# Redesigning a nanobody against ClpS

The target is a ClpS core domain-containing adaptor protein from unclassified Lentisphaerota.

Target sequence: MAMPQPDSTHKTDTVTRKELNPICQVVLFNDEANSMEYVVLCLMQVFGHNLSIAAKIMYEAHHRGRAIAEVEDESPANHHLNQLHTHGLNACVERI

Starting nanobody, numbered sequentially: EVQLVESGGGLVQAGGSLRLSCVASGITFRTALLAWYRQPPGNERDWVATILLDYTDYADSVKGRFTVSRDNAKNTLYLQMNSLEPEDTATYYCWDFGSKIWGQGTLVTVSS

In silico complex, binder last:
């Protein structure tokens, strides 16, 4: 990407909001190194999820290998990804 | 070996109260992620309440009437059920997320 383009699309007035402010999902992967309880607490702290939502996300990641922890704009998604990584959790951000 | 043993079920009139107990062994109880579920006759198991440390959460249908708590010294999870309704009739189970163990269940029957 060449500097200093804040927007690389050539669509003038038809630029979609997805290209300027993409909606992303923060994906949590299965974790065999950390306890389920620790993962739940991290999800509550990072995303502000209540206990039941955090537990469902953790359980889905455990059983299906991955779960969507949050759907949000790219900037907050990357911020929360960094927090998950700081806590030692395996996660990524995917554009929808 | 992980074991969860529920007790305290019985027959109660609508508007009444019961306290269920779940005694756990073989787990690190203080930090366990635990839940109560219930299975009404002829229906699927429904989530009731979850507890982790001092955090709790409840199904909408029981919020304000049921309270989950624990006694770490006794390795016992409690469900205080107040203002019982016939729709609360079910077998109640405790569940440990970490070990994926259910208890055997305790039957609560609420009559009008």
């Amino acid at each position: 990407m060449a500097m200093p383009q804040p927007d690389s699309t050539h669509k003038t007035d038809t630029v979609t909001r997805k290209e300027l402010n993409p909606i992303c999902q923060v994906v949590l992967f299965n974790d065999e190194a950390n306890s389920m309880e620790y993962v739940v607490l991290c999800l509550m702290q990072v995303f502000g999820h209540n206990l039941s939502i955090a537990a469902k996300i953790m359980y889905e990641a455990h059983h299906r290998g991955r779960a969507i922890a949050e759907v949000e704009d790219e900037s907050p998604a990357n911020h929360h990804l960094n927090q998950l990584h700081t806590h030692g959790l395996n996660a990524c951000v995917e554009r929808i | 070996e992980v074991q969860l043993v529920e007790s305290g079920g019985g027959l109660v009139q609508a508007g009444g109260s019961l306290r269920l107990s779940c005694v756990a062994s073989g787990i690190t109880f203080r930090t366990a992620l635990l839940a109560w579920y219930r299975q009404p006759p002829g229906n699927e198991r429904d989530w009731v309440a979850t507890i982790l440390l001092d955090y709790t959460d409840y199904a909408d249908s029981v919020k304000g009437r049921f309270t989950v708590s624990r006694d770490n010294a006794k390795n016992t999870l409690y469900l205080q059920m107040n203002s019982l309704e016939p729709e609360d009739t079910a077998t109640y189970y405790c569940w440990d997320f970490g070990s994926k163990i259910w208890g055997q269940g305790t039957l609560v029957t609420v009559s009008s």

All structures and binding effects here come from computation, not measurement.

## CDR2 and CDR1

Could L52Y+T56I strengthen the binder's grip? No, predicted binding falls sharply, and the variant cannot be placed reliably. The binder's L52 nestles among target residues E37, V40, L41 and L51, while its T56 only grazes L51. Tyrosine may be too bulky for that niche, though either mutation could be responsible.

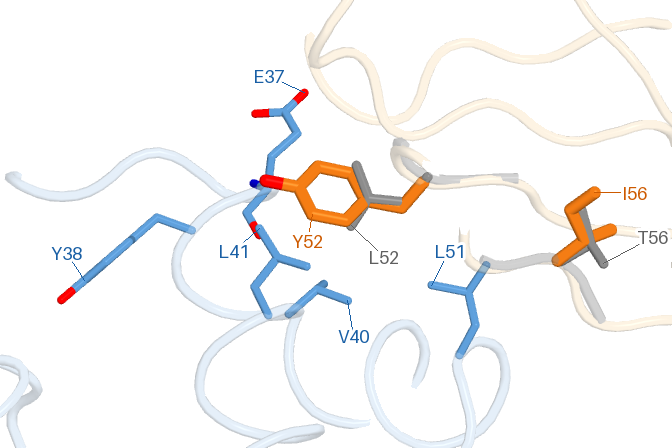
L52Y+T56I overlaid on the earlier pose near target E37, V40, L41 and L51, with old side chains gray, new ones orange and target residues blue. Throughout, dashed lines are the polar contacts of just the one model drawn; the text goes by what most predictions agree on, which may be fewer bonds.

Is L33I likely to make the binder stickier? Yes, it is predicted to be stickier and becomes the current lead. This CDR1 position trades a backbone hydrogen bond to target E37 for contact with M36 and V40, and the binder's D57 now reaches target N50. Isoleucine's branched shape probably suits the two greasy side chains.

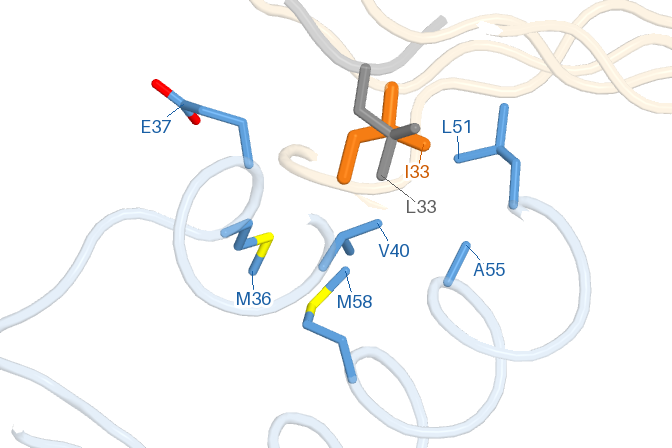
L33I beside target M36, E37 and V40.

## CDR3 and the target's histidines

With T50L+K100E, would the binder be expected to hold on more firmly? Yes, and both mutations join the current lead. In CDR2, leucine keeps threonine's contact with target L51 and adds S52. In CDR3, lysine rests against target Y59, whereas glutamate also hydrogen-bonds to Y59 and H63. Either gain could matter.

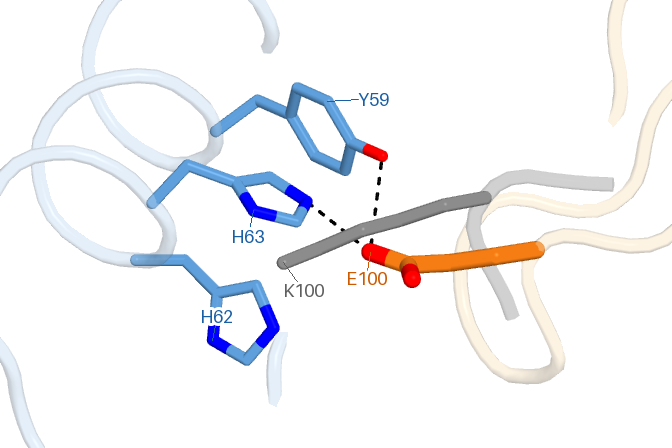
K100E beside target Y59, H62 and H63.

Does T31L+E100Q improve binding, or is it a liability? It is a major predicted liability, leaving no dependable model of the complex. In CDR1, leucine replaces a small polar residue beside the target's charged E37. Glutamine could still hydrogen-bond to target Y59 and H63, so the lost contacts offer no clear explanation.

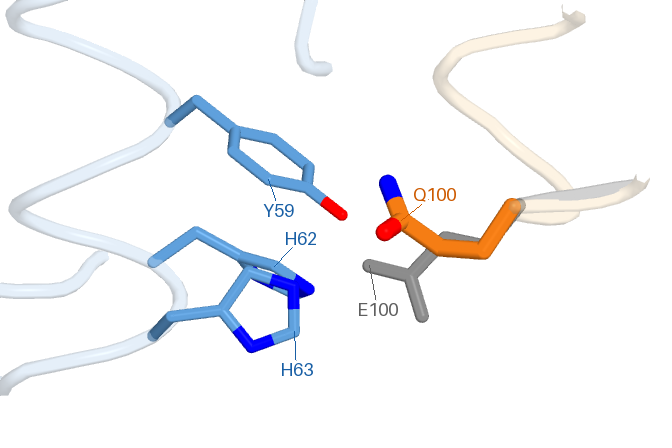
E100Q overlaid on the earlier pose near target Y59, H62 and H63.

Could L50Q+E100Y boost binding? No, it is predicted to reduce binding drastically, and the binder's placement becomes uncertain. Glutamine brings a polar amide to the target's hydrophobic L51, while tyrosine puts a large ring where glutamate bonds to target Y59 and H63.

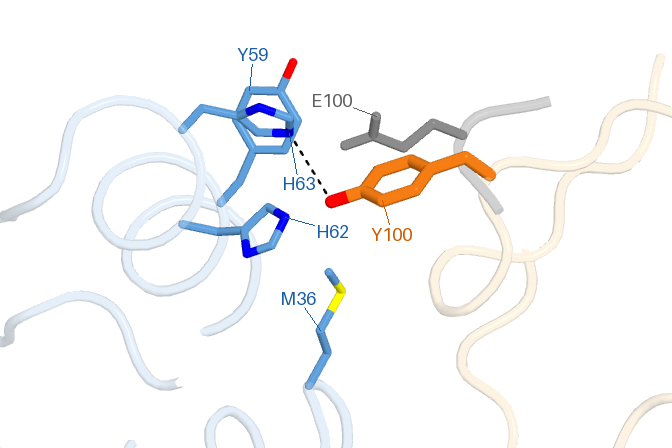
E100Y with target M36, Y59, H62 and H63.

Is L50I+E100Y likely to be stickier? No, predicted binding is about unchanged, so the current lead stays. Isoleucine preserves the contacts with target L51 and S52. Tyrosine spreads across target M36, Y59, H62 and H63, hydrogen-bonding to both histidines, without a net gain. This variant differs from the previous one only at position 50, which points to glutamine as the problem there.

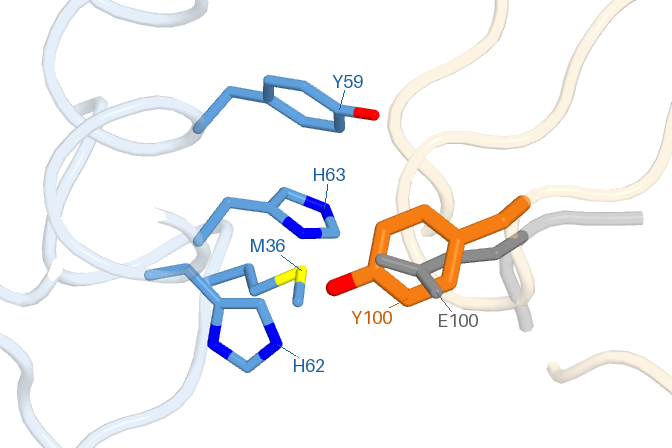
E100Y among target M36, Y59, H62 and H63.

## Around the target's L51, S52 and A55

Would L50Y+L52S give a firmer hold? No, a far weaker one is predicted, with no trustworthy pose. Both binder leucines touch target L51. Tyrosine may crowd that spot, while serine is probably too short and polar to cover the target's V40 and L41.

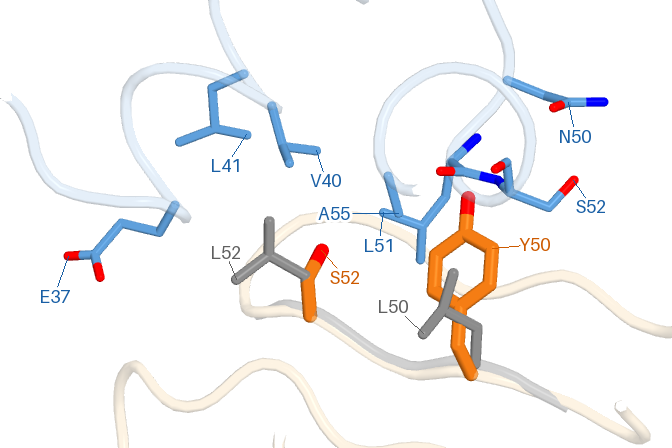
L50Y+L52S overlaid on the earlier pose near target V40, L41, L51 and S52.

Does F97W+G98E help or hurt? It hurts badly in the prediction, which settles on no convincing complex. In CDR3, F97 lies against target A55 and Y59, and G98 just brushes M36. Tryptophan may overfill the space, or glutamate may be repelled by the target's E37.

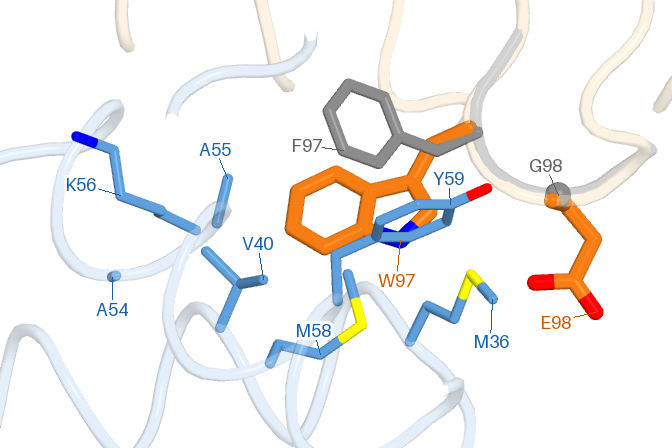
F97W+G98E overlaid on the earlier pose near target M36, A55 and Y59.

Could L50F+D57E tighten binding? No, predicted binding drops steeply and the docking is unreliable. In CDR2, D57 hydrogen-bonds to target N50 and to both the side chain and backbone of S52. Glutamate keeps the charge but may overshoot these partners, and phenylalanine adds bulk right beside them.

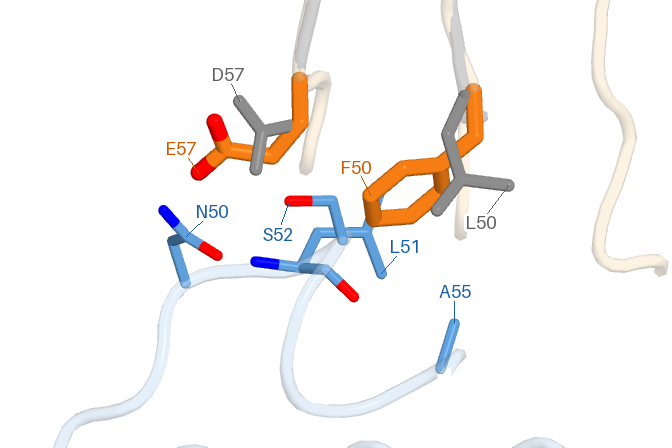
L50F+D57E overlaid on the earlier pose near target N50, L51 and S52.

Is T31K+D57V likely to add stickiness? No, the binder is expected to be far less sticky, and its position is unresolved. Lysine could in principle pair with target E37, which T31 touches. Valine's side chain, however, cannot make any of aspartate's hydrogen bonds to target N50 and S52, a plausible cause of the loss.

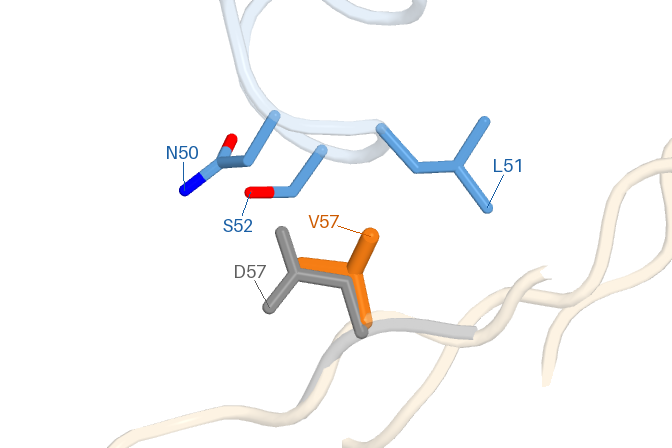
D57V overlaid on the earlier pose near target N50, L51 and S52.

With D57E+F97N, would the binder hold more firmly? No, much less firmly by prediction, and no clear binding mode emerges. Asparagine removes the ring that meets target A55 and Y59, while glutamate lengthens the side chain facing N50 and S52. Both D57E variants fare poorly, but each carries a second suspect.

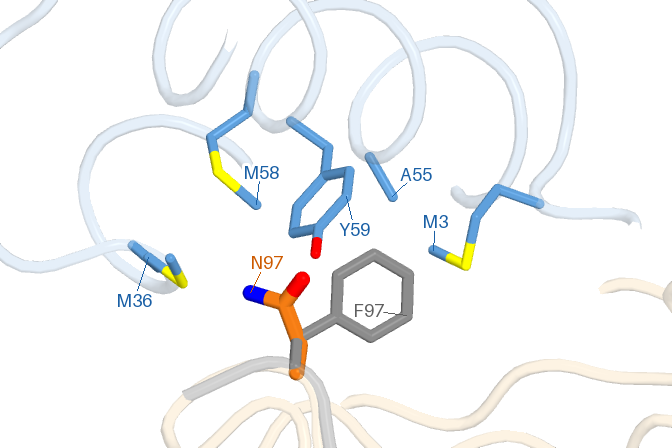
F97N overlaid on the earlier pose near target A55, M58 and Y59.

## From the histidines to the L41 patch

Is L50T+E100S an improvement or a liability? Neither: it is predicted to be about neutral, and the current lead stands. Threonine keeps target L51 but lets go of S52, while serine reproduces glutamate's hydrogen bonds to Y59 and H63. Position 100 apparently needs no negative charge, and since threonine is the original residue at 50, the earlier T50L+K100E gain may owe more to those bonds.

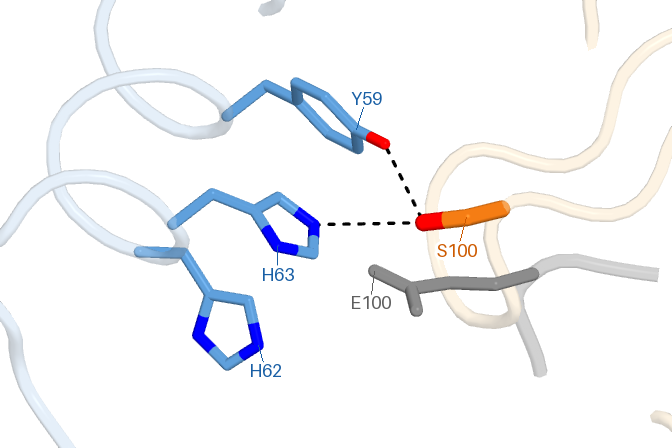
E100S beside target Y59, H62 and H63.

Could L52M+E100R boost binding? No, computed binding weakens severely, with no credible pose. Methionine is hydrophobic but lacks leucine's branch, and may fit less snugly among target V40, L41 and L51. Arginine, meanwhile, reverses the charge facing target Y59 and H63.

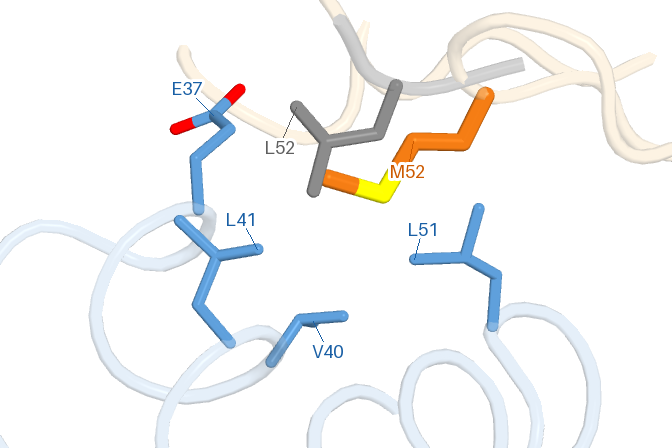
L52M with target E37, V40, L41 and L51.

Is Y55F+G98M likely to be stickier? No, far less sticky in the prediction, and the interface becomes doubtful. In CDR2, Y55 leans on target L41 and M44, and phenylalanine removes only its hydroxyl. Methionine adds bulk where glycine skims target M36. The known contacts don't explain so large a loss.

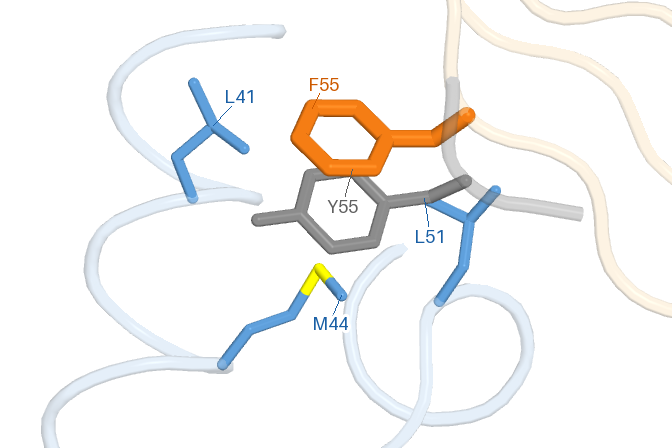
Y55F with target L41, M44 and L51.

Would L53F+G98R hold the target more firmly? Yes, a firmer hold is predicted, and this variant becomes the current lead. In CDR2, leucine hardly reaches target L41, while the larger phenylalanine settles against it. Arginine only brushes target M36 and E37, though its charge may complement E37. The added hydrophobic contact is the more visible gain, but this round cannot separate the two.

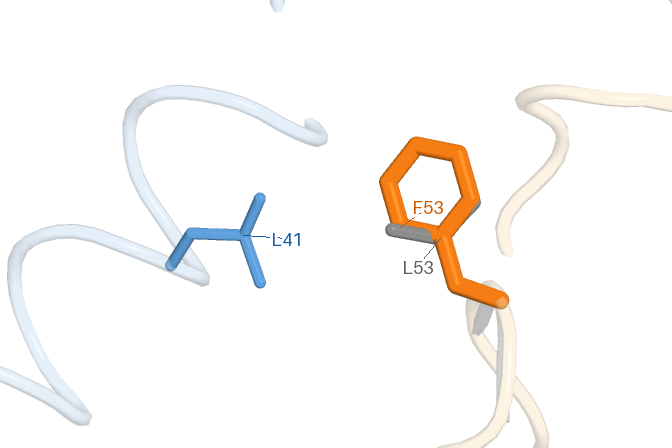
L53F beside target L41.

Does F53L+E100K help, or is it a liability? It is a severe predicted liability, with no reliable placement. It removes the ring against target L41 and the glutamate bonded to Y59 and H63. Both incoming residues occur in the starting design, so context probably matters: lysine may, for example, sit poorly near the binder's new R98.

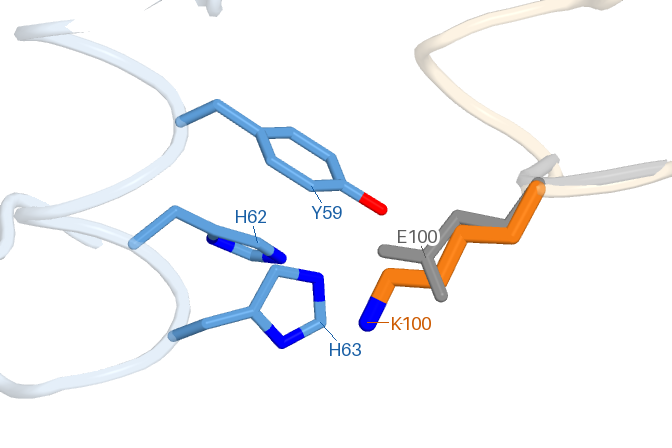
E100K overlaid on the earlier pose near target Y59, H62 and H63.

## CDR2 and the target's N50 and S52

Could L50W+D57A strengthen binding? No, predicted binding falls heavily and the pose is uncertain. Alanine gives up the side-chain hydrogen bonds to target N50 and S52, while tryptophan may be too large beside L51.

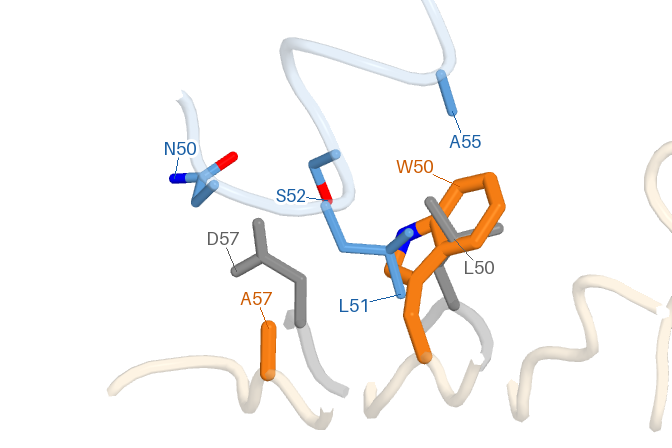
L50W+D57A with target N50, L51, S52 and A55.

Is Y55N+D57S likely to make the binder stickier? No, it is predicted to be less sticky, although the loss is milder than in the previous round. Asparagine keeps target M44 and picks up L51 but loses L41. Serine retains a hydrogen bond to target S52 but loses its backbone and N50. Keeping part of that network may limit the damage.

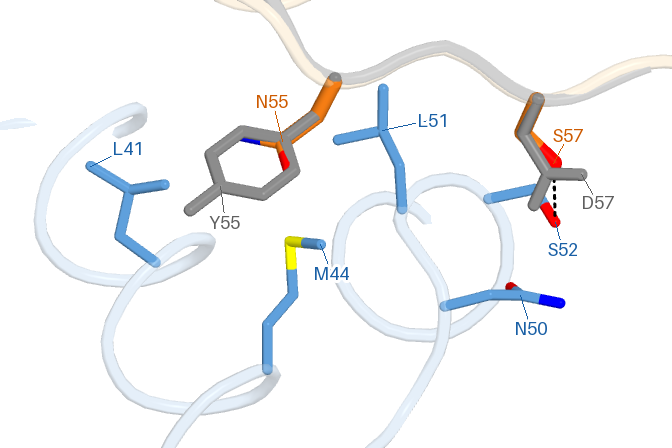
Y55N+D57S with target L41, M44, N50, L51 and S52.

## What this target wants

The best design carries L33I+T50L+L53F+G98R+K100E. It is predicted to bind far better than the starting nanobody, with a confidently modelled interface.

Final sequence: EVQLVESGGGLVQAGGSLRLSCVASGITFRTAILAWYRQPPGNERDWVALILFDYTDYADSVKGRFTVSRDNAKNTLYLQMNSLEPEDTATYYCWDFRSEIWGQGTLVTVSS

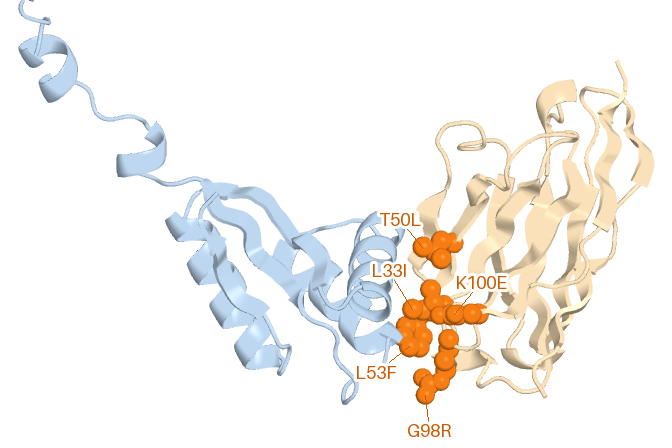
The final complex, with the target pale blue, the binder pale orange and side chains that differ from the start as orange spheres.

The predictions favor hydrophobic cover for the target's M36, V40, L41, M44 and L51. On the binder, that means isoleucine at 33, leucine at 52 and aromatic rings at 53 and 55. Position 50 accepts leucine, isoleucine or threonine. The binder's F97 and W95 meet target Y59, and its framework W47 meets S52.

Two polar sites complete the predicted interface. Binder position 57 does best with aspartate, bonded to target N50 and S52. Position 100 favors a hydrogen-bonding partner for target H63 and its neighbors, whether glutamate, serine or tyrosine. Arginine at 98 is compatible, though its own contribution is unclear.

The predictions argue against glutamine or aromatic rings at binder position 50, against replacing T31, L52, Y55, D57 or F97, and against a positive charge at 100. Most of these warnings come from paired mutations with uncertain poses, so they are cautions about each position, not proof.